The nanobody covers a face of a ribosomal subunit interface protein from unclassified Betaproteobacteria where several β-strands lie beside a helix. The surface mixes charged side chains, hydrophobic patches and exposed backbone.

Target sequence: MEPDSIRALIEHQSAELRALFPQITDCHSALEQWSEDGERRHSLWLDIRWPQRQALVSGPALHDAQAAVDAAFRLARERVAPTARA

Starting nanobody: QVQLVESGGGLAKPGGSLRLSCVATGTIYRIFLMGWYRQAPGKDRELVAEILMSGSINYADSVKGRFTISRDDAKNAVYLQMSDLKSEDTAVYYCNIRATPDDVRVGPLHNYWGQGTRVTVSS

The predicted pose of the binder on its target:
Amino acid sequence: MEPDSIRALIEHQSAELRALFPQITDCHSALEQWSEDGERRHSLWLDIRWPQRQALVSGPALHDAQAAVDAAFRLARERVAPTARA
Amino acid sequence: QVQLVESGGGLAKPGGSLRLSCVATGTIYRIFLMGWYRQAPGKDRELVAEILMSGSINYADSVKGRFTISRDDAKNAVYLQMSDLKSEDTAVYYCNIRATPDDVRVGPLHNYWGQGTRVTVSS
């Protein structure tokens, strides 16, 4: 997956997350990429904040960039949902 | 533009204590994690302790109960209190910070390393 395509996927998923949880005030993403034993790895880190709260996600390291992004945002939804209910 | 300044290494006797310090300077915008790694001669670099910005802490099994990691957010500093030192703790210890240099919504994670500080534990 090309770097611009990965960025676009992250931006899309971030927008979806914020639409699901309007209380989110800040969502930053940091993509970690490296090669291990000749194979490419991707891990997406997310810093998600809402009033007086924070969820920090360290997503799984995966070969497939789309899968890594999807997994990180799935973890983010799990972390935000229980604490976002009022 | 990021500099990690490490200190506190040196020579210790078995059962002794050392306190490592690492202060980050330069343009760091959002820190995700701070930590310590070590590398003994002929071995791979291994995680010793890490603290996430959320406050979660992870230790290598070999140092649990003997080492304590802490941070000072005002100074962008991370510390490793090492107690009950053993000869197998002899290594070069490296400060590690994973952060972004800009407050961008989507960016690459930068992995910053110190130059290393030597810890020698010998009877």

Residues are numbered sequentially along each chain, without an antibody numbering scheme. All structures and binding effects here are computed, and would need to be confirmed by experiment.

At the start, the binder's CDR1 lies over target H28, W45 and D47, while CDR3 runs along the strand carrying target S29 and L31. Each mutant is compared with the parent, the best design so far.

## Leucine at 103

Changing D to L at position 103, in CDR3, sharply decreases predicted affinity. The aspartate hydrogen-bonds to target H28, which a leucine side chain cannot do. The mutant has no reliable pose to inspect, but this polar link probably helps hold the loop in place.

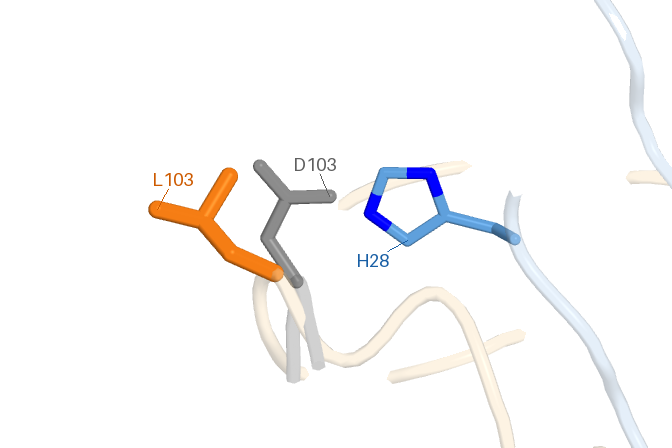
D to L at position 103, overlaid on the parent's pose near target H28, with the old side chain gray, the new one orange and target residues blue. The close-ups each come from a single predicted structure, whose polar contacts are dashed; the discussion ignores those that don't recur across predictions.

## Lysine at 98

With R to K at position 98, also in CDR3, the modelled interaction gets much stronger. Lysine keeps the salt bridge to target E32 and adds packing against target W45, perhaps because its slimmer tip fits better beside the ring. Elsewhere, binder N111 gains a hydrogen bond to E32, while binder R30 loses its salt bridge to target D26 and its packing on target D47. This mutant becomes the parent.

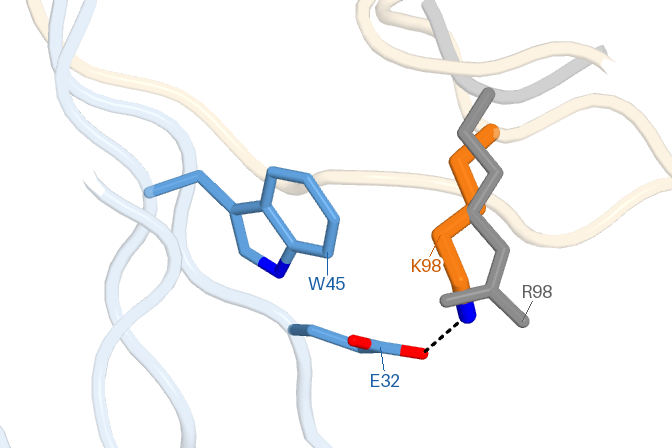
R to K at position 98, with target E32 and W45.

## Methionine at 98

Next comes K to M at position 98, and predicted affinity decreases steeply. Methionine is about as long as lysine but cannot form the salt bridge to target E32, and no dependable pose emerges. A flexible chain to lay against target W45 seems insufficient without the positive charge, so K98 stays.

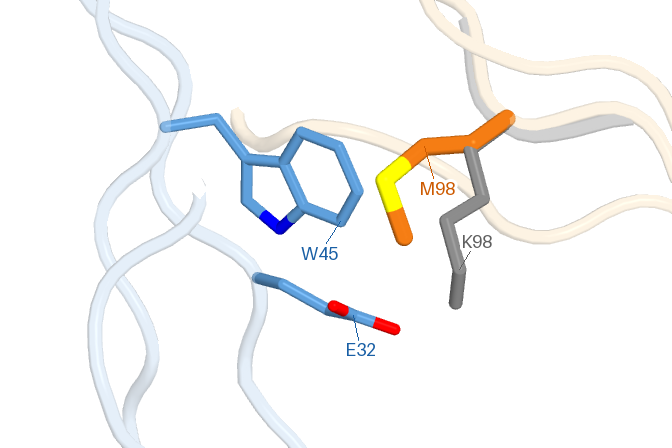
K to M at position 98, overlaid on the parent's pose with target E32 and W45.

## Glycine at 108

The mutation P to G at position 108 weakens the modelled interaction. Both residues only graze target L31, so the contacts do not explain the difference. Glycine may leave CDR3 too flexible, or simply offer too little hydrophobic surface.

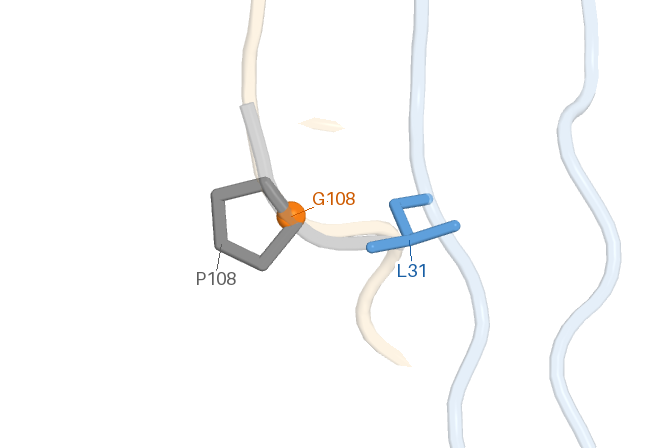
P to G at position 108, beside target L31.

## Phenylalanine at 105

Predicted affinity decreases greatly on changing R to F at position 105. In the parent, this CDR3 arginine sits near the like charge of target R18, but it also forms a salt bridge with target D26 and pairs its backbone with target S29. Phenylalanine removes both the repulsion and the attraction, and the mutant cannot be placed with confidence. A hydrophobic ring probably suits these charged surroundings poorly.

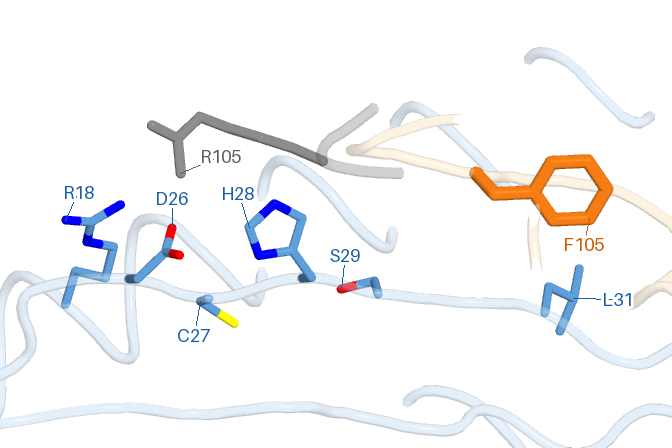
R to F at position 105, overlaid on the parent's pose with target R18, D26 and S29.

## Serine at 107

Mutating G to S at position 107 makes the modelled interaction stronger. The backbone hydrogen bonds to target S29 and L31 persist, and no new contact accounts for the gain. Serine is less flexible than glycine and may steady this stretch of CDR3 against the strand. The new parent carries K98 and S107.

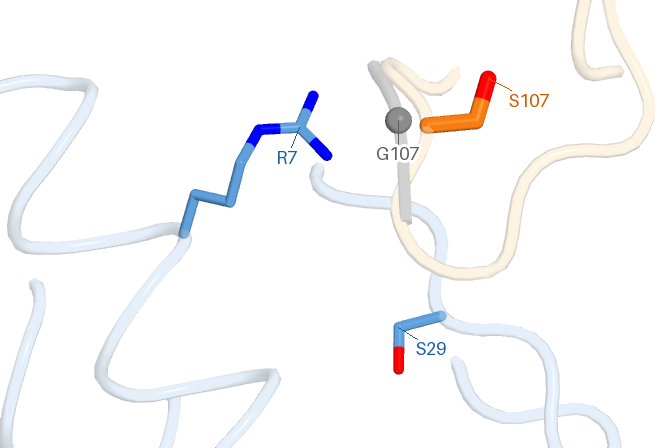
G to S at position 107, with target R7 and S29.

## Alanine at 54

In CDR2, S to A at position 54 leaves predicted affinity essentially unchanged. Serine packs against target L56, whereas alanine only brushes L56 and target Q54. Binder N111 also loses its hydrogen bond to target E32. Neither that bond nor the serine hydroxyl appears essential, and the parent keeps S54.

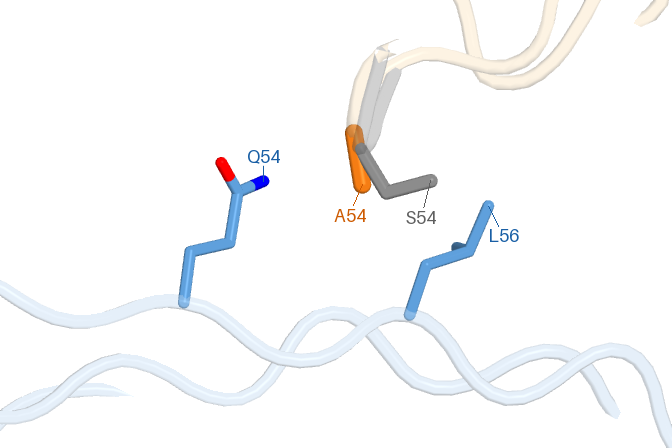
S to A at position 54, with target Q54 and L56.

## Tyrosine at 30

For R to Y at position 30, in CDR1, the modelled interaction is far weaker. The parent's arginine forms salt bridges with target D26 and D47 and both hydrogen-bonds to and packs on target H28, despite the nearby positive charge of target R49. Tyrosine hydrogen-bonds to D47 and R49 and packs on D47, while binder F32 loses its own packing there. These neutral contacts apparently cannot replace the charge pairing and the hold on H28.

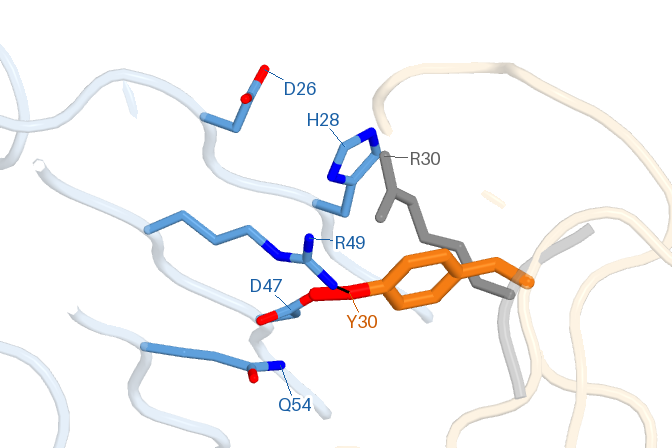
R to Y at position 30, with target D26, H28, D47 and R49.

## Tyrosine at 106

Replacing V with Y at position 106 decreases predicted affinity. This CDR3 valine packs against R7 and I10 on the target's helix, and its backbone hydrogen-bonds to R7. Tyrosine keeps the packing and reaches target L31 too, but the hydrogen bond disappears. The larger ring may push the backbone out of position.

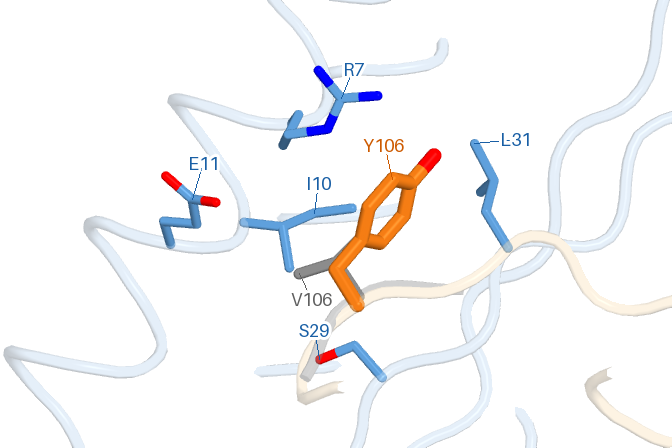
V to Y at position 106, with target R7, I10 and L31.

## Arginine at 107

The modelled interaction gets much weaker with S to R at position 107. The backbone still pairs with target L31 but lets go of target S29, and new packing between binder Y29 and target H28 does not compensate. A long, charged side chain seems hard to accommodate where the two backbones run so close.

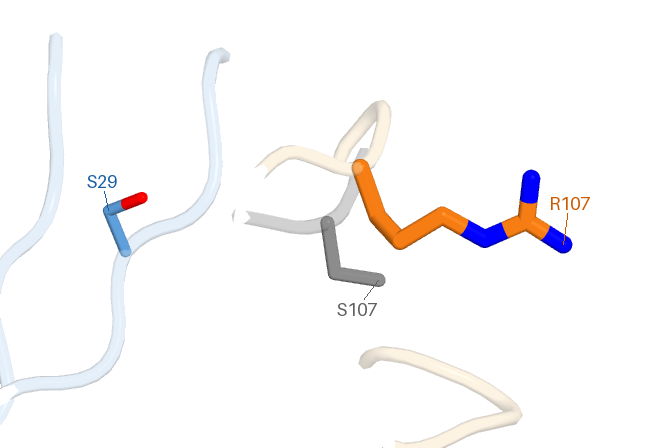
S to R at position 107, beside target S29.

## Glutamate at 32

Changing F to E at position 32, in CDR1, brings a large decrease in predicted affinity. The phenylalanine rests on target A30, W45, D47 and L56, a largely hydrophobic patch. No trustworthy pose is found for the mutant, plausibly because glutamate gives up the ring's packing and brings a negative charge next to D47.

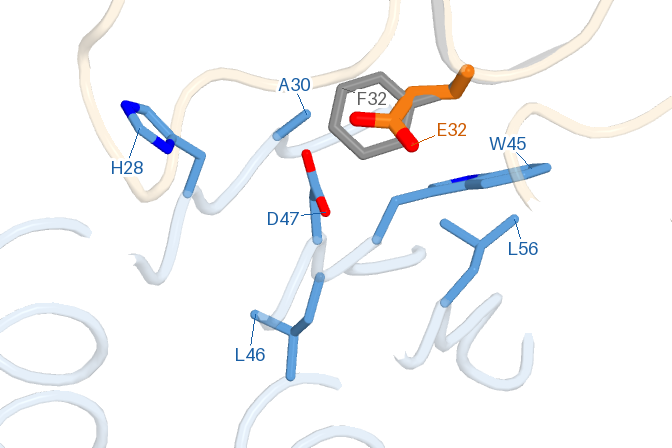
F to E at position 32, overlaid on the parent's pose with target A30, W45, D47 and L56.

## Phenylalanine at 106

With V to F at position 106, the modelled interaction weakens markedly. The ring packs on target S29 and L31 as well as R7 and I10, yet the backbone hydrogen bond to R7 is lost, just as with tyrosine. That points to aromatic bulk as the likely problem, with or without a hydroxyl.

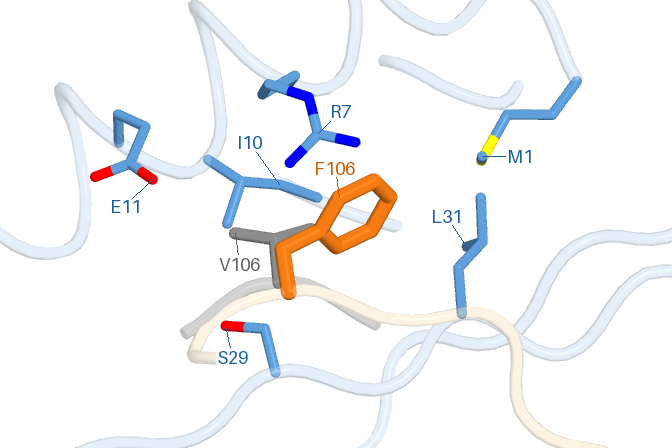
V to F at position 106, with target R7, I10, S29 and L31.

## Tryptophan at 52

The mutation L to W at position 52, in CDR2, has little effect on predicted affinity. Leucine packs on target L56, while tryptophan lies against target W45 and S58 instead. Binder M53 loses its packing on target D47, and binder N111 its hydrogen bond to target E32. The gains and losses seem to balance, and L52 is retained.

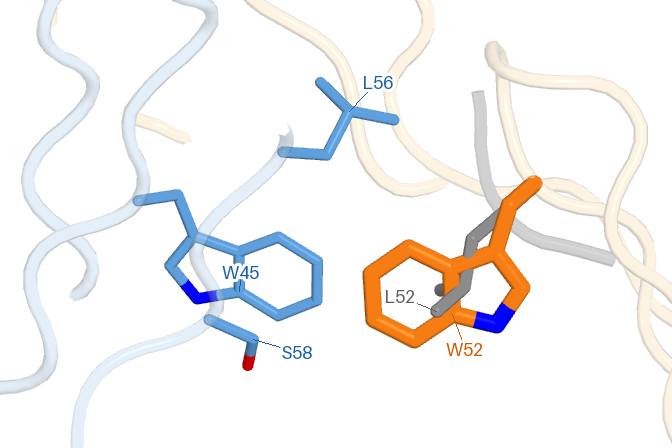
L to W at position 52, with target W45, L56 and S58.

## Leucine at 108

Predicted affinity increases when P is changed to L at position 108. Proline only grazes target L31, and leucine makes similarly light contact with L31 and target Q33. Such small differences hardly explain the gain, though a little more hydrophobic cover may help. L108 joins K98 and S107 in the parent.

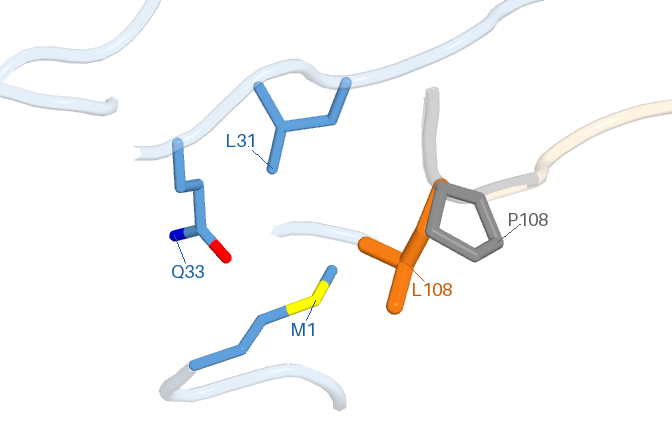
P to L at position 108, with target L31 and Q33.

## Histidine at 108

Going from L to H at position 108, the modelled interaction gets weaker. Histidine still brushes target L31 and Q33, now along with target R7, and binder R30 gains a salt bridge to target D26. The contacts give no clear reason for the loss. Taken with the glycine result, it suggests a preference for a nonpolar side chain of some size.

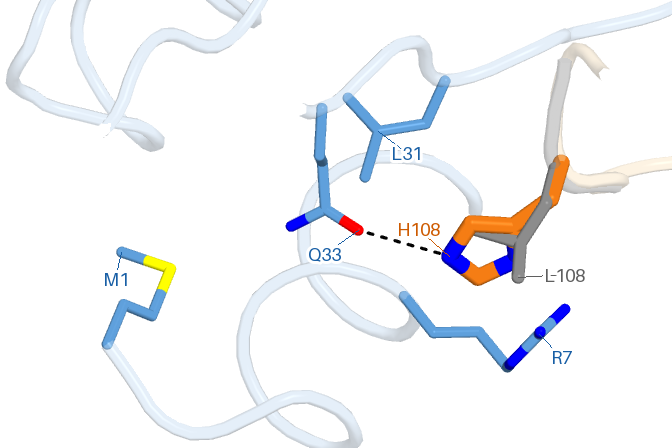
L to H at position 108, with target R7, L31 and Q33.

## Phenylalanine at 106, alongside L108

In the parent carrying L108, V to F at position 106 decreases predicted affinity. The ring again adds packing on target S29 and L31 while the backbone hydrogen bond to target R7 is lost, and binder L52 also comes away from target W45. The penalty is smaller than it was beside proline, but valine remains preferred.

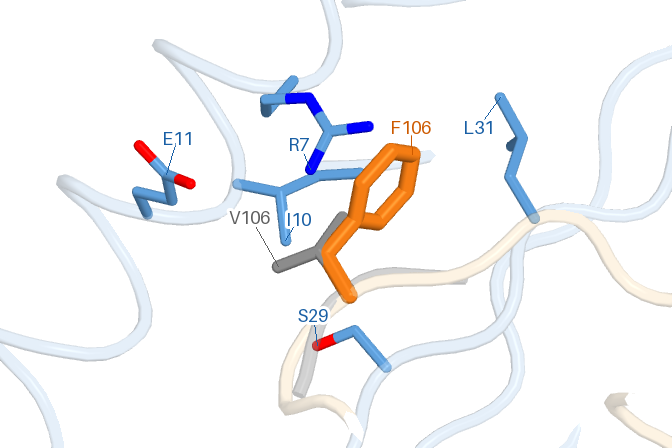
V to F at position 106 in the L108 parent, with target R7, I10, S29 and L31.

The best design combines R to K at position 98, G to S at position 107 and P to L at position 108. Its predicted affinity is much higher than the starting nanobody's, and its interface is modelled with confidence.

Final nanobody: QVQLVESGGGLAKPGGSLRLSCVATGTIYRIFLMGWYRQAPGKDRELVAEILMSGSINYADSVKGRFTISRDDAKNAVYLQMSDLKSEDTAVYYCNIKATPDDVRVSLLHNYWGQGTRVTVSS

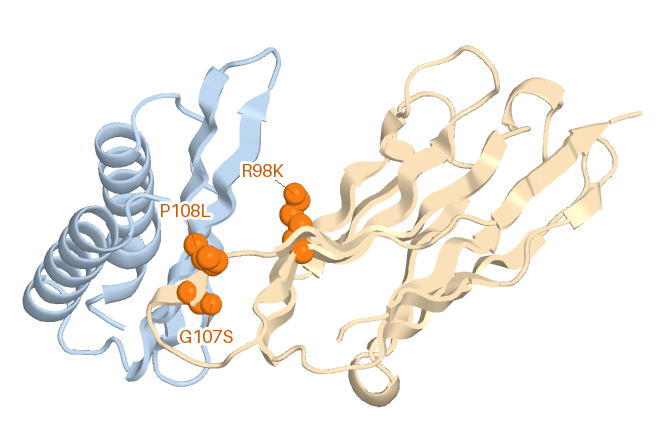
The final complex, with the target pale blue, the binder pale orange and side chains that differ from the start as orange spheres.

On this target, the predictions favor a CDR3 whose backbone pairs with target S29 and L31 through binder positions 105, 107 and 109. Along that stretch they prefer a compact valine at 106 against the helix, a small serine at 107 and a nonpolar leucine at 108. Binder F32, L33 and L109 cover the hydrophobic patch around target W45. Around it, the favored residues are charged: lysine at binder position 98 for target E32, arginine at 30 for target D47 and H28, aspartate at 103, and arginine at 105. CDR2 positions 52 and 54 look more tolerant.

The predictions argue against replacing those charges with neutral or hydrophobic side chains, or putting an acid at binder position 32. They also disfavor large residues at 106 and 107, where the bulky mutants lose backbone hydrogen bonds to the target even as they add packing.